# Comparing minibinder variants against xanthine phosphoribosyltransferase

The target is xanthine phosphoribosyltransferase.

Target sequence: MYDKNFVSMDQMPVIVSDLVSDIDEAGISPKVIIAISKGGLIPATMISYYYDCPIVTYDPVEDCFSTNNDISSECIIVDDVIDTGNTVNSVISLLEDEFFFTKEDISRIRVASIFATRNNTIVDFYHDEISYHDSVSFEFKQFI

Starting binder: SAARLRRGLESFERASGIASADAAANRPGSVSDEEFERSFSRRYDKKLASFLTFAARVDARRNQ

The two are predicted to dock like this:
Amino acid sequence: MYDKNFVSMDQMPVIVSDLVSDIDEAGISPKVIIAISKGGLIPATMISYYYDCPIVTYDPVEDCFSTNNDISSECIIVDDVIDTGNTVNSVISLLEDEFFFTKEDISRIRVASIFATRNNTIVDFYHDEISYHDSVSFEFKQFI
Amino acid sequence: SAARLRRGLESFERASGIASADAAANRPGSVSDEEFERSFSRRYDKKLASFLTFAARVDARRNQ
């Protein structure tokens, strides 16, 4: 029996407020938010509002950005749940191959999510840790 | 400011529209169009309220 992790819409303002506080404490000030479609869109929109910076969407099916404008190594990649990090690695590969990001550029990229698995090493900022057995649901994804 | 909030709402509405793209395709067959539209509208209103609550928290921090 796995415990279910449910995130309500009432929790989202608090969760994202805590995330941006952690990002600020790390001295990070992003120039763009890269939202992993579709799960990352709502949290990324809130983070982009806090920093008053552009948001760009990554489509993992088409392996492309919604626009090539505003792309910068001073970015935060946002998803709802990060388990393997495979989608984040695909974003980084796209940035290397098409935007010619150097090793220094990649070192500036930060990764945020609401949930990260216990063994994940790629996520810099997350609300809570889960195990691979845990189920997660978000009210913002219901009836989508 | 009003301009900042307007930009944030535009981004939120775009994000919500993208997130809802599969909604009609995934509708349970036992749910009428009217029931589906009411549920979707209610869920959208809750998302909007959540964003506006967050924006108010951000604006309050800036004014301190």
């Amino acid at each position: 029996m796995y415990d279910k992790n449910f995130v309500s819409m009432d929790q989202m303002p608090v969760i994202v407020s805590d995330l941006v506080s952690d990002i600020d404490e790390a001295g990070i000030s992003p120039k763009v938010i890269i939202a992993i479609s579709k799960g990352g869109l709502i949290p990324a929109t809130m983070i982009s509002y806090y920093y008053d910076c552009p948001i760009v969407t990554y489509d993992p099916v088409e392996d492309c950005f919604s626009t090539n404008n505003d792309i910068s190594s001073e970015c935060i990649i946002v998803d709802d749940v990060i388990d393997t990090g495979n989608t984040v690695n695909s974003v980084i590969s796209l940035l290397e191959d098409e935007f010619f990001f150097t090793k220094e550029d990649i070192s500036r990229i930060r990764v945020a999510s609401i949930f990260a698995t216990r063994n994940n090493t790629i996520v810099d900022f997350y609300h809570d840790e889960i195990s691979y057995h845990d189920s997660v649901s978000f009210e913002f994804k219901q009836f989508i | 400011s009003a301009a900042r909030l307007r930009r944030g709402l535009e981004s939120f509405e775009r994000a919500s529209g993208i997130a809802s793209a599969d909604a009609a395709a995934n509708r349970p067959g036992s749910v009428s169009d009217e029931e589906f539209e009411r549920s979707f509208s209610r869920r959208y209103d809750k998302k909007l309220a959540s964003f506006l609550t967050f924006a108010a928290r951000v604006d309050a921090r800036r004014n301190q």

Every structure and every effect on binding described here is a computed prediction, not a measurement.

## 1. F54L

The binder's F54, in its second helix, nestles among target residues P13, V16, S17, M46 and Y50. Is F54L predicted to strengthen or weaken binding?

It is predicted to weaken it sharply. The variant cannot be placed reliably on the target, so F54 stays. Leucine is also hydrophobic, but probably cannot fill this site as a broad aromatic ring does.

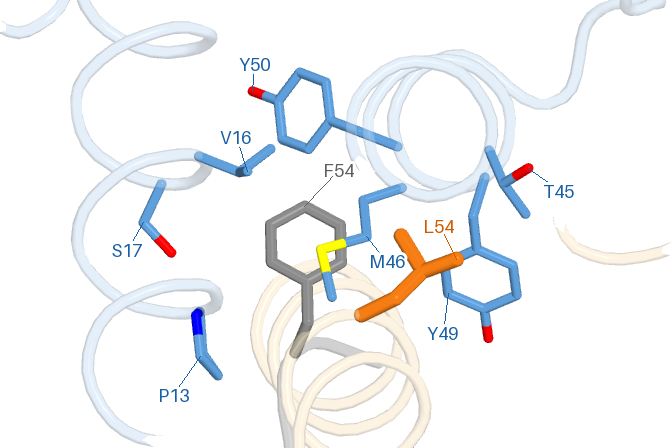
F54L overlaid on the earlier pose, with the old side chain gray, the new one orange and target residues, including P13, M46 and Y50, blue. Throughout, dashed lines are the polar contacts of just the one model drawn; the text counts only contacts that most of the models share.

## 2. D22G

In the binder's first helix, D22 forms a salt bridge with target K38. Would the D22G variant bind better or worse than the best design so far?

Far worse, by prediction, with no dependable bound structure, and it is dropped. Glycine leaves no side chain to meet K38 and may also loosen the helix.

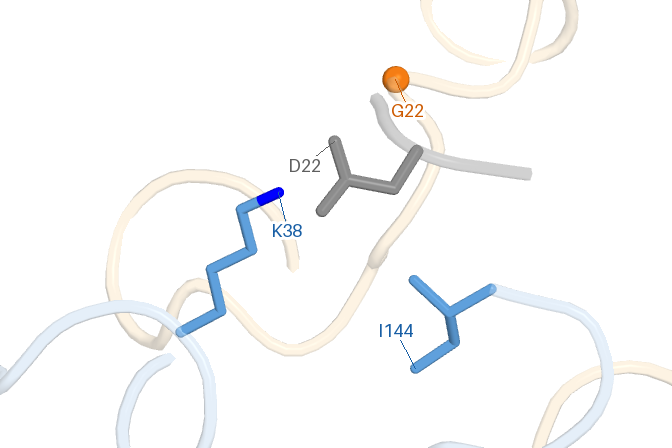
D22G overlaid on the earlier pose, near target K38 and I144.

## 3. D22Y and R43Q

Binder D22 pairs with target K38, while R43, in the second helix, rests against target Q142 and F143. Is there any binding penalty from D22Y with R43Q?

None; the prediction is a bonus, and both mutations carry forward. Y22 lies against K38, and Q43 only grazes target E139 and Q142. Binder D59 gains packing against target Y49, while binder F12 eases away from target I42. A tyrosine ring can suit lysine's long hydrocarbon stem, but either mutation could be behind the gain.

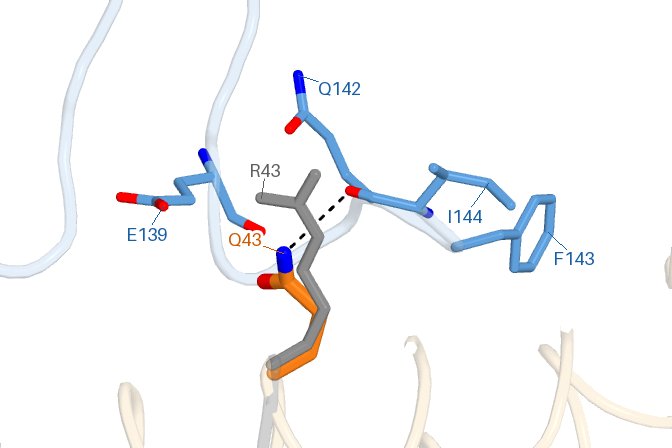
R43Q beside target E139, Q142, F143 and I144.

## 4. A23L and N26L

In the binder's first helix, A23 sits against target F143 and N26 just brushes it. Is A23L with N26L affinity-enhancing, affinity-reducing or neutral?

The pair is predicted to be strongly affinity-reducing and is set aside. L23 still meets F143, but L26 finds no lasting partner. Binder Q43 also reaches F143, and binder R4 gains a salt bridge to target D52. These contacts do not explain the loss.

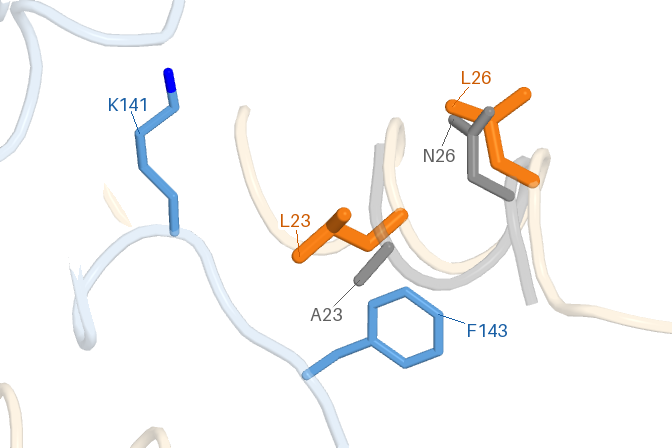
A23L and N26L near target K141 and F143.

## 5. N26T and F54P

Binder N26 skims target F143, and binder F54 fills the site between target P13 and Y50. Should N26T with F54P strengthen or weaken binding?

Predicted binding weakens greatly, no reliable complex emerges, and neither mutation is kept. Proline is the likelier culprit, since it removes the ring and interrupts the helix's backbone hydrogen bonds, though N26T is not tested alone.

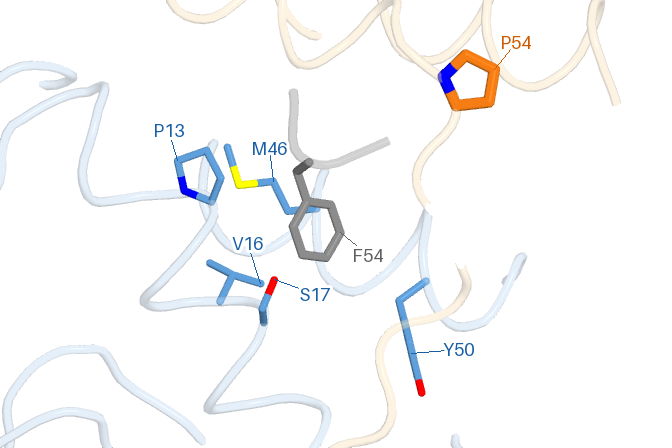
F54P overlaid on the earlier pose, among target P13, V16, S17, M46 and Y50.

## 6. F12N and F51L

The binder's F12, in the first helix, lightly touches target I42 and T45. Its F51, in the second, presses against target T45 and Y49. Would F12N with F51L bind better or worse?

Much worse, the prediction says, leaving the binder's position uncertain, so both phenylalanines stay. Losing both rings plausibly thins the hydrophobic face of the binder, but their shares cannot be separated.

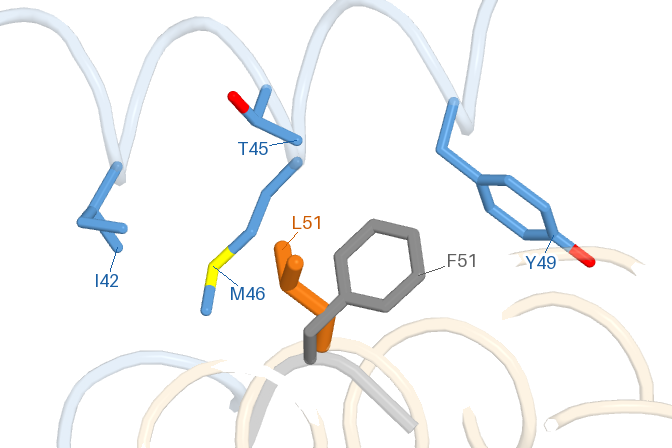
F51L beside target I42, T45, M46 and Y49.

## 7. S50L

In the binder's second helix, S50 touches target M9 and hydrogen-bonds to its backbone. Does S50L carry a binding penalty?

Yes, a predicted penalty, and it is not kept. L50 reaches target M9, M12, P13, M46 and F140, but the hydrogen bond is gone. Among other shifts, binder K47 loses M9, and binder S39 moves from target I144 to F143. Leucine may be too bulky here, touching more of the target while disturbing the fit around it.

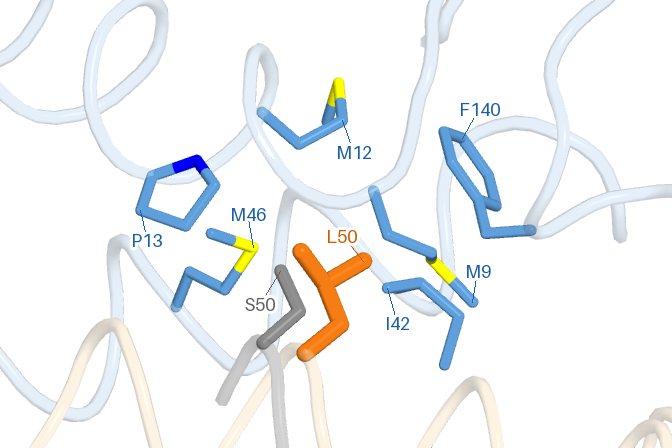
S50L among target M9, M12, P13, M46 and F140.

## 8. R4P

Near the start of the binder's first helix, R4 hydrogen-bonds to the backbone of target Y49 and Y50 and leans on Y49 and D52. Does R4P enhance affinity, reduce it or leave it alone?

Predicted affinity is about the same, and R4 stays. P4 keeps only a faint contact with Y49, suggesting that the arginine's bonds add little net benefit. Proline is also generally easier to accommodate in a helix's first turn.

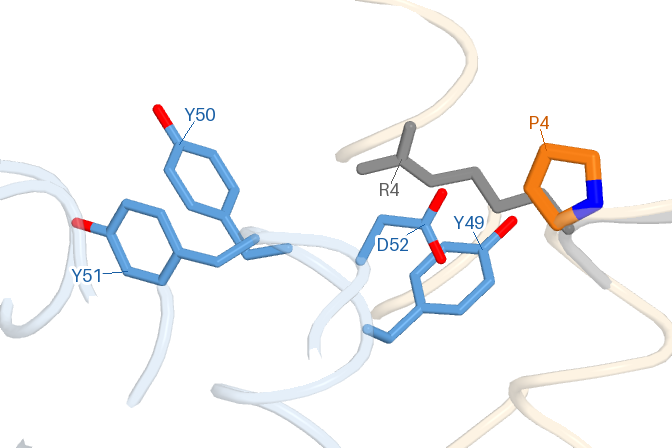
R4P near target Y49, Y50, Y51 and D52.

## 9. R7V

One turn along, binder R7 makes a salt bridge with target D52. Is R7V expected to strengthen or weaken binding?

It is expected to weaken it, so R7 remains. V7 has no persistent target contact, and binder V31 loses target I144, although binder S39 and R61 gain contacts with target F143 and Y50, respectively. The likely cost is the salt bridge, which a short, uncharged valine cannot replace.

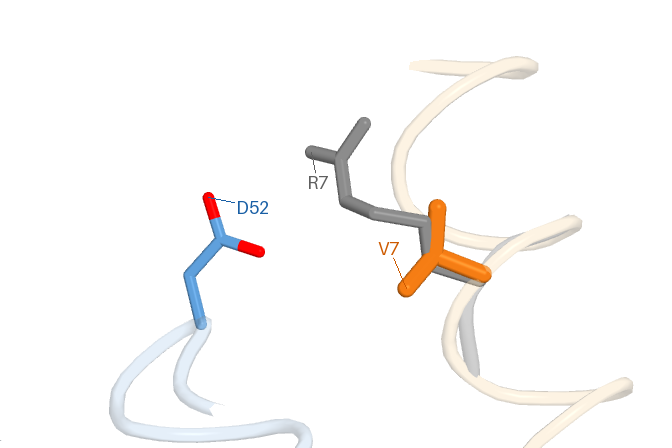
R7V beside target D52.

## 10. Q43E and A55V

In the binder's second helix, Q43 grazes target E139 and Q142, and A55 rests on target Y49. Would Q43E with A55V bind better or worse than the best design so far?

Neither; computed binding hardly changes, and the pair is not adopted. E43 meets target F143 but brings a negative charge close to E139, while V55 keeps the Y49 contact. Elsewhere, binder F51 gains target M46 and binder L5 loses Y49, among other changes. Gains and costs may simply cancel.

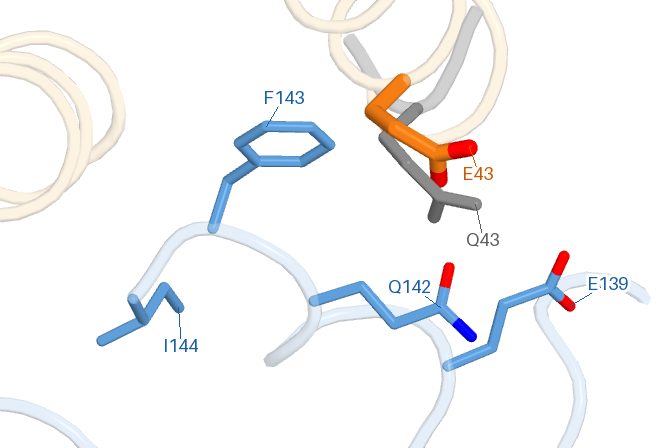
Q43E beside target E139, Q142, F143 and I144.

## 11. L5W and A15R

In the binder's first helix, L5 contacts target Y49 and A15 contacts target L41. Any binding penalty from L5W with A15R?

Yes, a large predicted one, with no trustworthy placement on the target, and both are discarded. Either larger side chain could crowd the interface, and arginine would also put a charge beside hydrophobic L41.

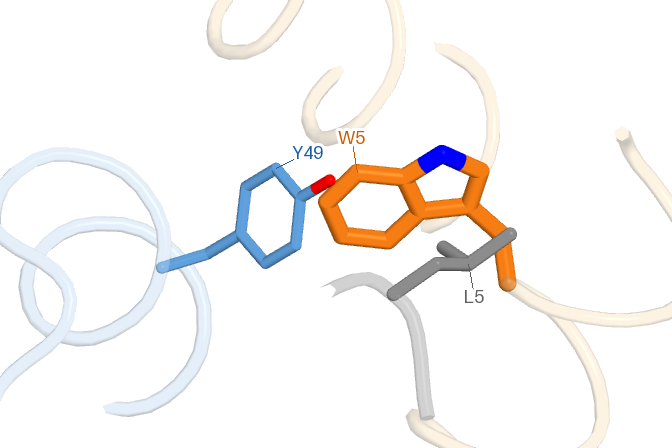
L5W overlaid on the earlier pose, beside target Y49.

## 12. Y22D and Q43S

Binder Y22 lies along target K38, and binder Q43 brushes target E139 and Q142. Is Y22D with Q43S affinity-enhancing, affinity-reducing or neutral?

It is modelled as strongly affinity-reducing, with no clear binding arrangement, so Y22 and Q43 stay. The starting design accommodates D22 alongside R43, so the trouble may be serine itself, or having neither the tyrosine's nor the arginine's packing.

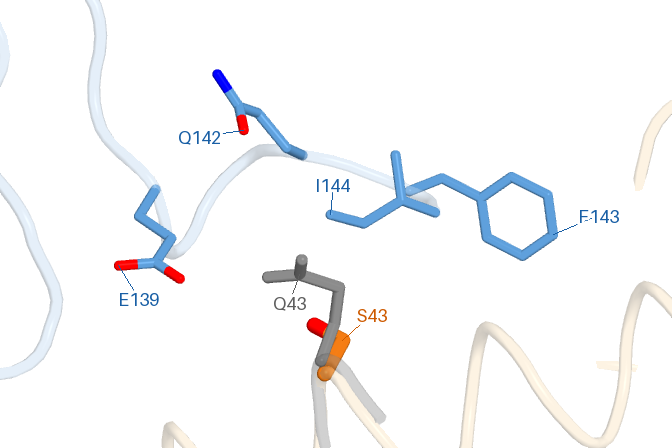
Q43S beside target E139, Q142, F143 and I144.

## 13. A15D and R57Q

Binder A15 sits against target L41, and R57, in the second helix, hydrogen-bonds to target S17. Is A15D with R57Q predicted to strengthen or weaken binding?

It is predicted to weaken it greatly, and the pair is dropped. Q57 keeps the S17 bond and binder F51 gains target M46, but D15 holds no stable contact. Suspicion falls on aspartate, a poor partner for leucine, though losing R57's charge could also matter.

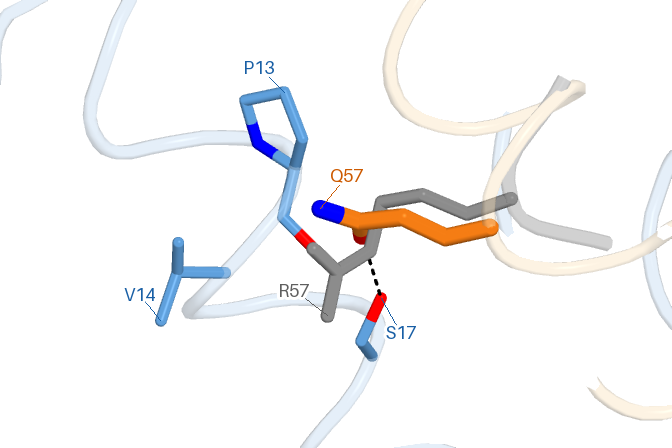
R57Q near target P13, V14 and S17.

## 14. F40A and S50A

In the binder's second helix, F40 only skims target F143, while S50 hydrogen-bonds to the backbone of target M9. Would F40A with S50A bind better or worse?

Better, by prediction, and this becomes the best design so far. A40 makes no lasting target contact, A50 tucks against target M9 and P13, and binder R4 gains a salt bridge to target D52. The serine's hydrogen bond therefore looks dispensable. Small, helix-friendly alanine may fit where leucine seems too large, though F40A could share or own the credit.

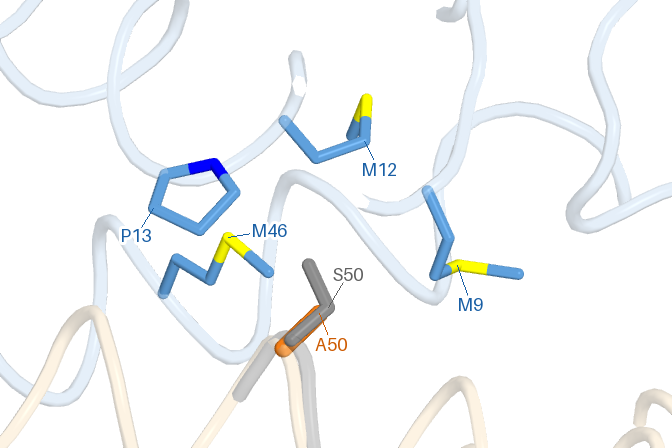
S50A among target M9, M12, P13 and M46.

## 15. G8S and F54V

Binder G8, in the first helix, lies just within reach of target Y49, and binder F54 still contacts target P13, V16, S17, M46 and Y50. Is there a binding penalty for G8S with F54V?

Yes, a heavy one is predicted. The complex becomes uncertain, and neither mutation is kept. Valine's short, branched side chain probably underfills the site, in line with F54L, but G8S may contribute too.

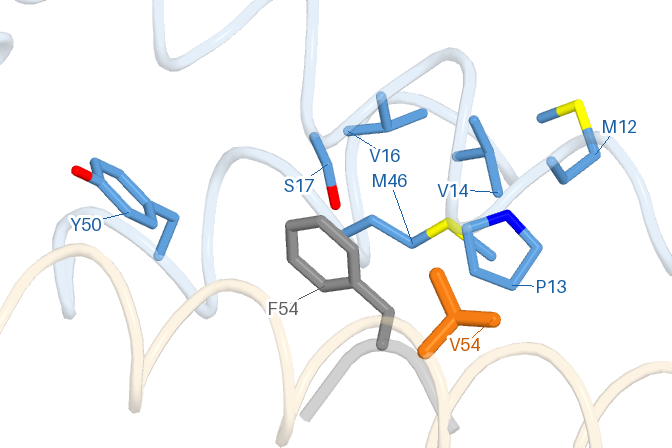
F54V overlaid on the earlier pose, among target residues including P13, V16, M46 and Y50.

## 16. A19L

In the binder's first helix, A19 makes only slight contact with target L41. Does A19L enhance affinity, reduce it or leave it unchanged?

It enhances predicted affinity and is kept. L19 settles against target K38, L41 and I42, although binder F12 and I18 lose contact with target T45 and T57, respectively. Leucine probably covers a hydrophobic patch that alanine is too short to fill.

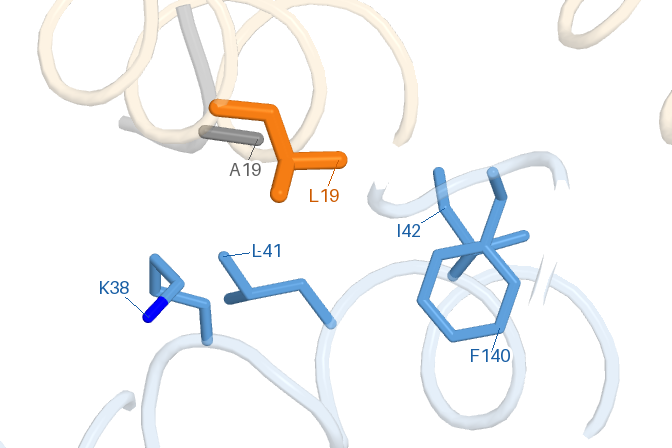
A19L among target K38, L41, I42 and F140.

## What this target wants from a binder

The best design overall carries A19L, D22Y, F40A, R43Q and S50A, and is predicted to bind far better than the start.

Final binder: SAARLRRGLESFERASGILSAYAAANRPGSVSDEEFERSASRQYDKKLAAFLTFAARVDARRNQ

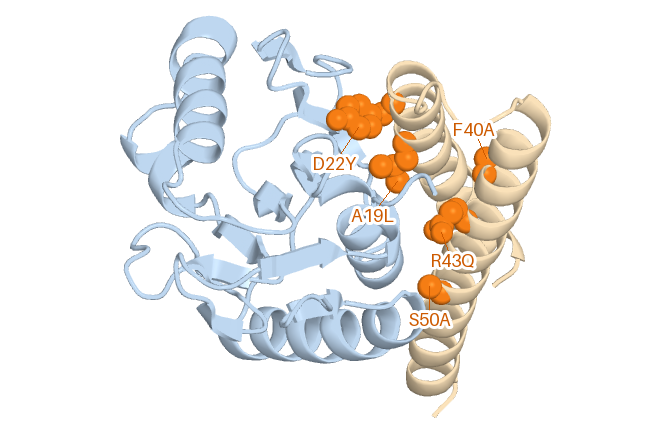
The whole final complex, with the target pale blue, the binder pale orange and side chains that differ from the start as orange spheres.

The predictions favor a hydrophobic interface with carefully sized side chains. On the binder's second helix, that means phenylalanine at 54 against target P13, V16, M46 and Y50, and a small residue at 50 beside target M9. Binder F51, against target T45 and Y49, also looks worth keeping, though it is only changed together with F12.

On the first helix, they favor leucine at 19 against target L41 and I42, and arginine at 7 opposite target D52. Paired mutations give less direct support for alanine at 15 and for Y22, facing target K38, combined with Q43. Binder position 4 appears more forgiving.

The predictions argue against replacing the binder's F54 ring, putting glycine at 22 or adding bulk at 50. Charge at 15 and leucines at both 23 and 26 also appear only in variants that fare far worse.